# Exploring side-chain replacements in a minibinder against the p47 UBX domain

The target is the UBX domain of the NSFL1 cofactor p47 homolog from Dictyostelium discoideum.

Target sequence: QSQPTTTVQIRLANGSRLSTTFNHSHTLQDVINYINSSSGSNQSFDLLTGFPQKPVTNPTSTTLKDAGLLNALLIQK

Starting binder sequence: SEERERRLIRRGQELQERFKEHRQLQIDGRLSNEAFLRVVEDVIRGIEEVIRELEDPELKRQLREALELRRNLRREVRRLVERDRRQ

Computed backbone of the complex, before any changes:
């Protein structure tokens, strides 16, 4: 049985944009891993979301659903 | 005024939440591409209005970033609607 999915749009620090599909049960760590894989970097960074933009402060084991990030725009800083 | 600015901020938040909710319905197959396109168009128009009325230039900048992404998505959804019509 397929898991529910969502899309996340990410503005990378270099200004480029990613749009990708995650499961609702994927975690913030999964998003961080995706960003690092896409950028070829392992540097730490902040993620901002919402309006006004605020840091995502959930533990990285938090699911996207529980973090309120389904279909969110994330800004890498 | 501060009160007017707060109302504009709330409106911007409501537009972003409306987008997220309807995007999930469209992904789930519970909202047609054509119906979703109308929502995207409404959200874009609303964001444009909020940007014009906001005083805080940083808040304007943040919404312009979101607007760019919503306009890009609108283009993609238009292509899906055209594909649907050909079938």
């Amino acid at each position: 049985q397929s898991q529910p999915t969502t899309t996340v749009q990410i503005r990378l620090a270099n200004g480029s944009r990613l749009s990708t599909t995650f499961n609702h049960s994927h975690t913030l760590q999964d998003v961080i891993n995706y960003i690092n894989s896409s950028s070829g970097s392992n540097q730490s960074f902040d993620l901002l979301t919402g309006f006004p933009q605020k840091p995502v402060t959930n533990p990285t084991s938090t699911t996207l659903k529980d973090a309120g990030l389904l279909n969110a725009l994330l800004i890498q800083k | 005024s501060e009160e007017r600015e707060r109302r504009l901020i709330r409106r911007g938040q409501e537009l972003q939440e409306r987008f997220k909710e309807h995007r999930q319905l469209q992904i789930d197959g519970r909202l047609s591409n054509e119906a979703f396109l109308r929502v995207v168009e409404d959200v874009i128009r609303g964001i444009e209005e909020v940007i014009r009325e906001l005083e805080d230039p940083e808040l304007k900048r943040q919404l312009r970033e979101a607007l760019e992404l919503r306009r890009n998505l609108r283009r993609e959804v238009r292509r899906l609607v055209e594909r649907d019509r050909r079938q």

All structures and outcomes here are computed, not measured, with each effect judged by comparing predicted interfaces.

## 1. K20R

Binder K20, on helix 1, rests against target N71. K20R is a predicted loss for binding, so the starting design remains the running best. Arginine touches target N71 and A72 and forms a backbone hydrogen bond with N71. However, binder Q24 and I27 lose hold of target T6, which may contribute to the loss.

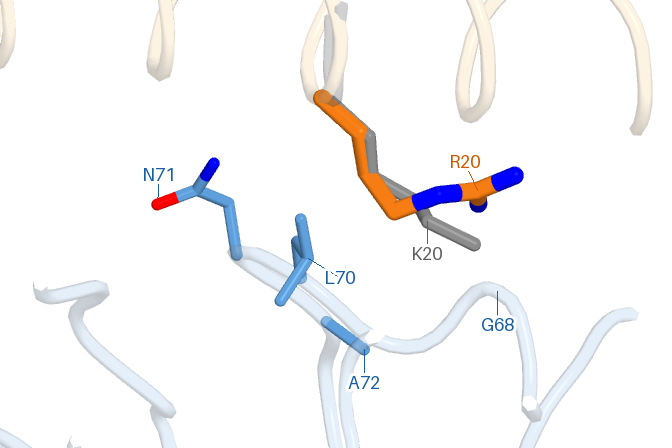
K20R beside target G68, L70, N71 and A72, with the old side chain gray, the new one orange and target residues blue. Here and below, any dashes link polar atoms that lie close in one sampled model; the text counts only contacts that most of the models share.

## 2. R71K

Binder R71, on helix 3, has no lasting contact with the target. The model suggests that R71K leaves affinity about where it was, and it is not kept. Lysine makes no lasting contact either, so exchanging one positive side chain for another probably matters little here.

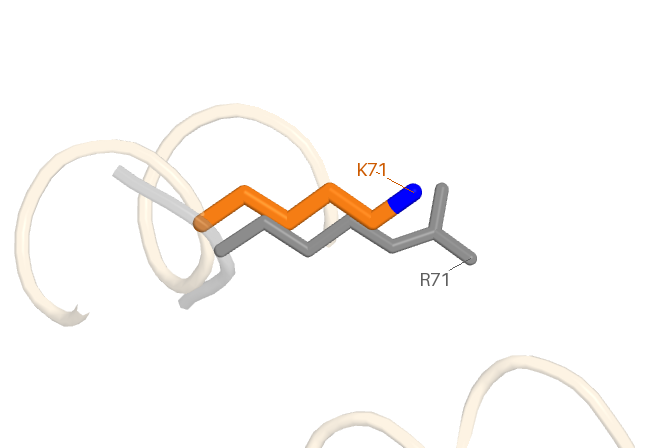
R71K, with no target residue near enough to draw.

## 3. K20R+L73V+V77A

Binder K20 touches target N71, while L73 and V77 on binder helix 3 have no steady partners. The prediction places this mutant below the running best. R20 again meets target N71 and A72, V73 reaches target Q9, and A77 stays unengaged. K20R already fares worse alone, so the smaller side chains need not be responsible.

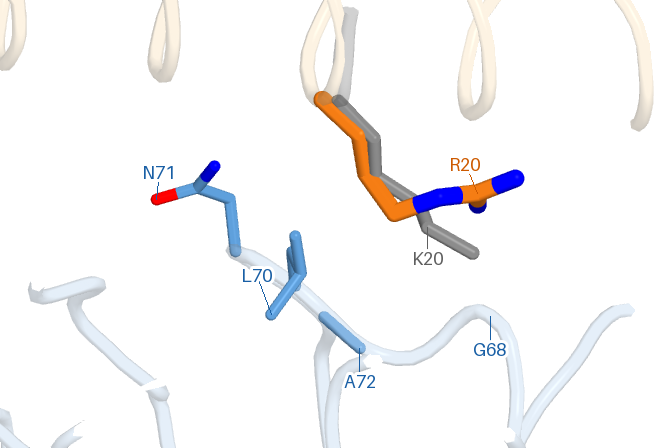
K20R with target G68, L70, N71 and A72.

## 4. L59W

Binder L59, on helix 3, lies against the target loop residues F51 and P52. Taken on its own, L59W appears to slightly favor predicted binding and becomes the running best. Tryptophan keeps both partners, and its broad ring may suit their nonpolar surfaces. The benefit could also be indirect, since binder K20 gains a hydrogen bond to the backbone of target G68.

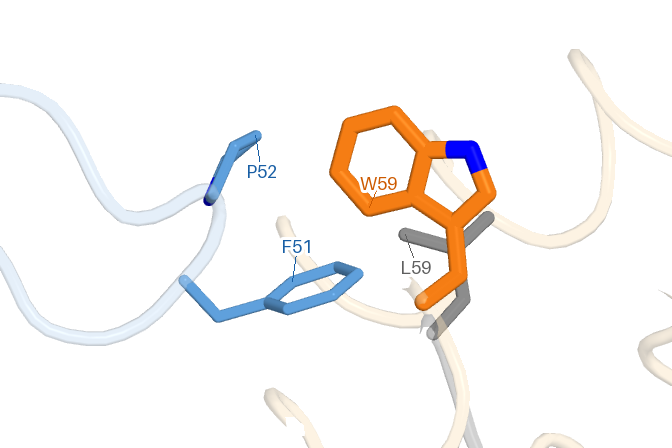
L59W with target F51 and P52.

## 5. K20R

With W59 in place, binder K20 hydrogen-bonds to the backbone of target G68 and contacts N71 and A72. Here K20R is a computed loss for binding and is set aside. Arginine retains target N71 and A72 but gives up G68. That may matter, though it cannot explain the first mutant, which had no such bond to lose.

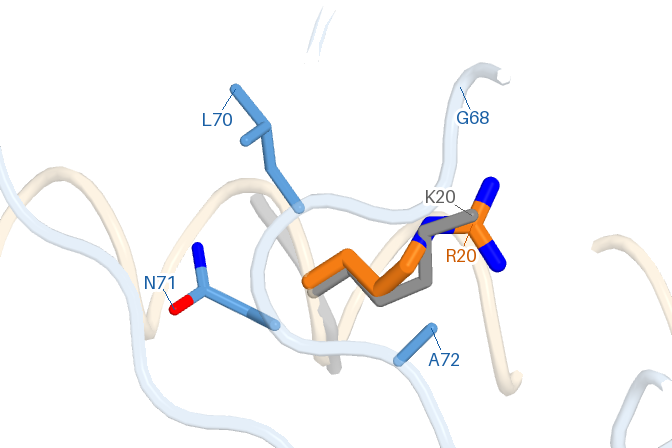
K20R in the W59 binder, near target G68, L70, N71 and A72.

## 6. R61Q+Q62T+R70M

On binder helix 3, R61 sits near the like-charged target K77. Binder Q62 touches target F51 and bonds to the Q53 backbone, while binder R70 bonds to target Q9 and touches L73. The model suggests that this mutant leaves affinity far lower than before. It finds no reliable binding arrangement, so new contacts cannot be read. Short, branched threonine may fail to match glutamine's reach, but that replacement is not tested alone.

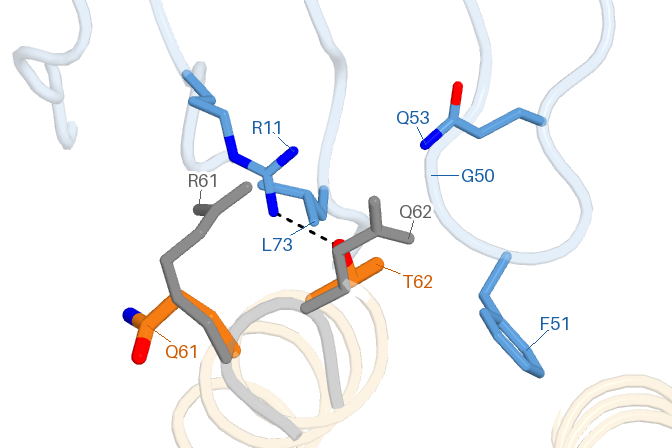
Q62T and R61Q near target R11, F51 and Q53, with the old binder laid onto the new pose.

## 7. G12R+W59Y+L69V

Binder G12, on helix 1, grazes target F51, and W59 covers target F51 and P52. Binder L69, on helix 3, nestles among the target strand residues Q9, R11, R17 and L73. Modelling places this mutant far below the running best, without a trustworthy pose. Arginine might crowd target F51, or valine might underfill the leucine site, but the effects cannot be separated.

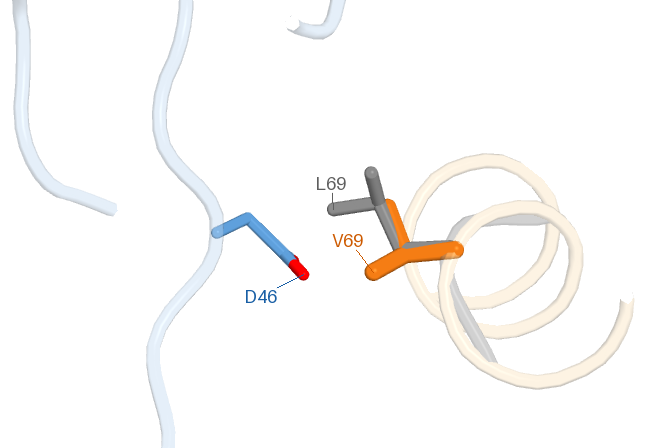
L69V near target D46, with the old binder superposed on the new pose.

## 8. K20Q+E68D+L69M+R70L

Binder K20 bonds to target G68, E68 forms salt bridges with target R11 and R17, and binder L69 and R70 both contact target Q9 and L73. Taken together, these replacements appear to strongly disfavor predicted binding. Q20 bonds to the target backbone at G68 and L70, but the shorter D68 and the flexible M69 both lose target R17. Binder L70 keeps only target L73. Releasing R17 is one plausible cause.

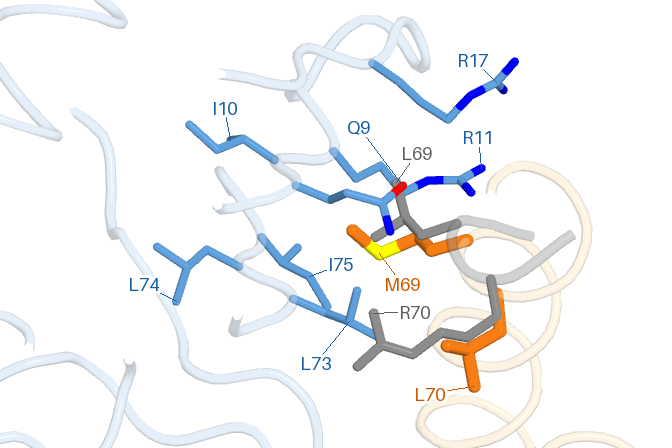
L69M and R70L among target Q9, I10, R11, R17 and L73.

## 9. I9K+R23H+Q24N

Along binder helix 1, I9 touches target F51, R23 touches target N71, and Q24 bonds to N71 and the target T5 backbone. This mutant is a large predicted loss for binding. The binder shifts, leaving K9 without a steady partner, H23 against target L70, and N24 just brushing target K65 and L70. A charge probably suits the phenylalanine poorly, and asparagine may be too short to preserve glutamine's bonds.

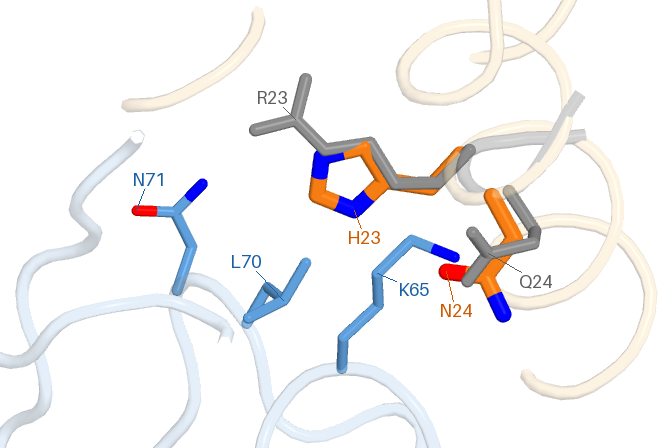
Q24N and R23H near target K65, L70 and N71, with the old binder overlaid on the new pose.

## 10. Q13W

Binder Q13, on helix 1, fits against target F51 and P52. The model suggests that Q13W leaves affinity much lower than before, and it cannot place the binder with confidence. Tryptophan is probably too bulky here, although position 59 accommodates it beside the same target residues.

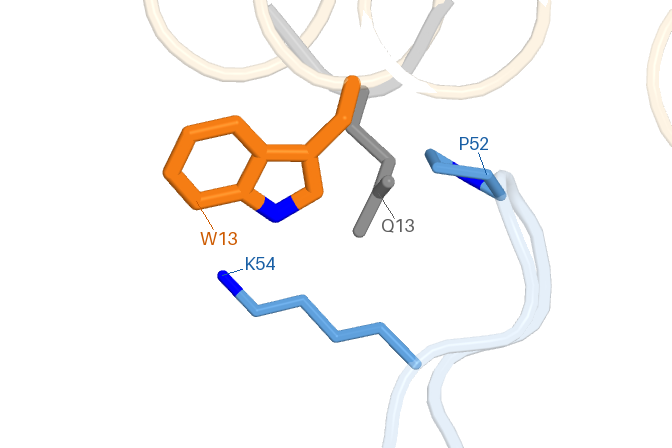
Q13W near target P52 and K54, with the old binder laid onto the new pose.

## 11. I9V+K20S+R61Y+L69W

Binder I9 touches target F51, K20 holds the target loop around N71, R61 lies near target K77, and binder L69 sits on the target strands. The calculation places this mutant far below the running best. V9 keeps F51, S20 bonds to the loop backbone, and Y61 has no steady partner. W69 touches target Q9, A72 and L73 but loses R11 and R17, suggesting that its ring fits the leucine site poorly.

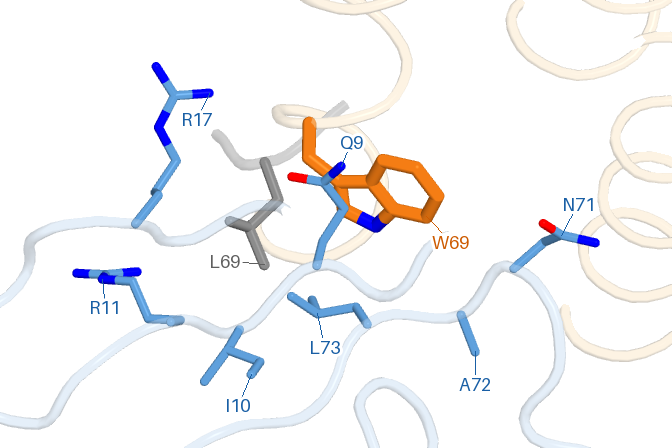
L69W among target Q9, R11, R17, A72 and L73.

## 12. R70L

Binder R70 hydrogen-bonds to target Q9 and leans on target L73. Taken on its own, R70L appears binding-neutral in the model and is not adopted. Leucine keeps the nonpolar contact without the hydrogen bond, so that bond seems dispensable. This points to the other replacements, or their combination, as the trouble in mutant 8.

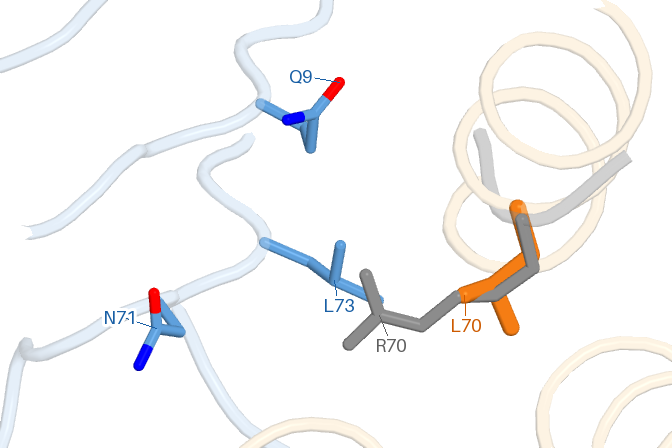
R70L with target Q9, N71 and L73.

## 13. I9M+Q16F+R61H+N72W

On binder helix 1, I9 touches target F51 and Q16 skims target F51 and L73. On helix 3, R61 neighbors target K77 and N72 touches target R17. The set is predicted to be binding-neutral and is not kept. In a shifted pose, M9 and F16 meet target F51, W72 engages target Q9 and L73, and H61 is unengaged. Losses elsewhere, including binder Q13 leaving F51, may cancel these gains.

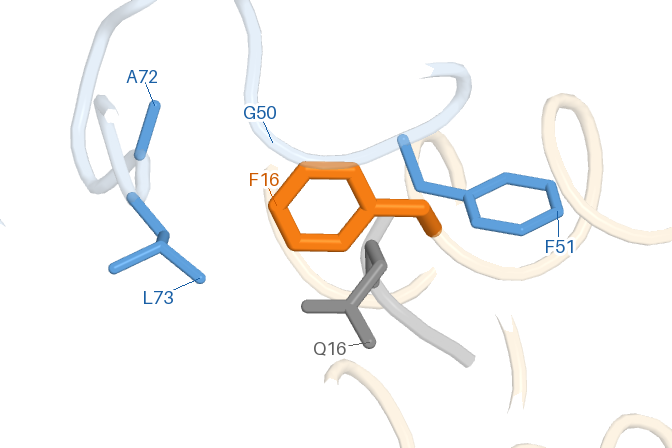
Q16F with target G50, F51, A72 and L73.

## 14. I9V

Binder I9 lies against target F51. The model suggests that I9V leaves affinity roughly unchanged, so the running best stands. Valine still reaches the ring, which implies that a smaller nonpolar side chain suffices.

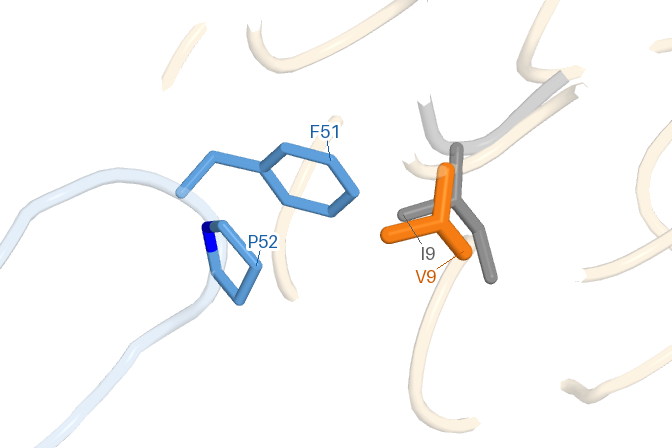
I9V with target F51 and P52.

## 15. F19Y+K20R+R70L+N72D

Binder F19, on helix 1, only brushes target Q9 and N71. Binder K20 bonds to target G68, R70 bonds to target Q9, and N72 touches target R17. The prediction places this mutant above the running best, and all its replacements carry forward.

Binder Y19 and L70 both rest on target L73, D72 forms a salt bridge with target R17, and R20 bonds to the target backbone at G68 and L70. Charge pairing and better nonpolar cover plausibly help, though no single replacement can be credited. Arginine lacks these two backbone bonds in the earlier mutants, so its value may depend on its neighbors.

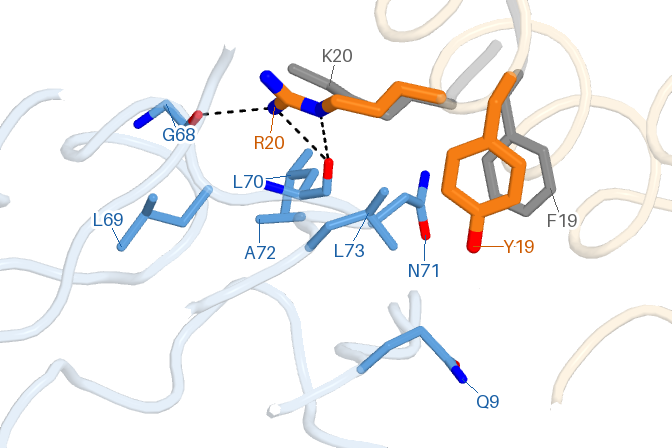
K20R and F19Y with target Q9, G68, L70, N71 and L73.

## 16. I9V+Q16I+W59L

Binder I9 and W59 both contact target F51 and P52, while Q16 grazes target G50, F51 and L73. Taken together, these replacements appear to slightly favor predicted binding and are kept. V9 and the restored L59 hold the same partners, and I16 makes only glancing contact. The contacts do not explain the gain, but tryptophan is evidently not required at position 59.

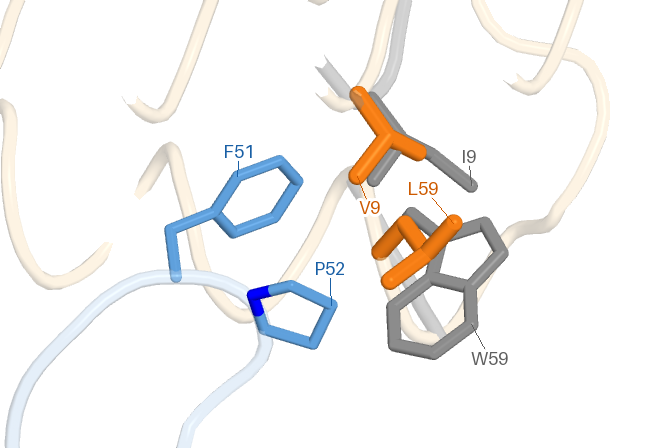
W59L and I9V with target F51 and P52.

## What the predictions favor

The best design overall is mutant 16, which differs from the start by I9V+Q16I+F19Y+K20R+R70L+N72D. Its interface is modelled with confidence, and its predicted binding is far better than the starting design's.

Final binder sequence: SEERERRLVRRGQELIERYREHRQLQIDGRLSNEAFLRVVEDVIRGIEEVIRELEDPELKRQLREALELLRDLRREVRRLVERDRRQ

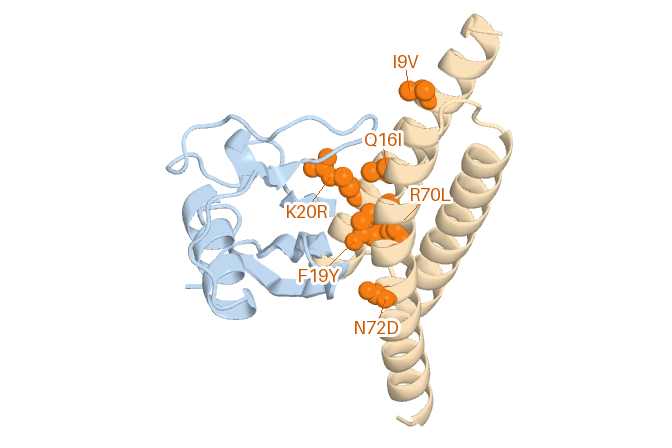
The final complex, with the target pale blue, the binder pale orange and side chains that differ from the start as orange spheres.

Around target F51 and P52, the predictions favor nonpolar side chains at binder positions 9, 59 and 63, with binder Q13 and Q62 bonding to the loop backbone. On the target strands, they favor leucine at binder position 69, with binder Y19 and L70 helping to cover target L73. Acidic binder residues complement the nearby positive charges: E65 pairs with target R11 and K77, E68 with R11 and R17, and D72 with R17. The target loop from G68 to A72 suits long hydrogen-bond donors at binder positions 20 and 24.

The predictions argue against tryptophan at binder position 13 and against K20R on its own. Other binder changes to treat warily, though seen only in combinations, are a positive charge at 9 or 12, shorter side chains at 24, 62 or 68, and replacing the leucine at 69.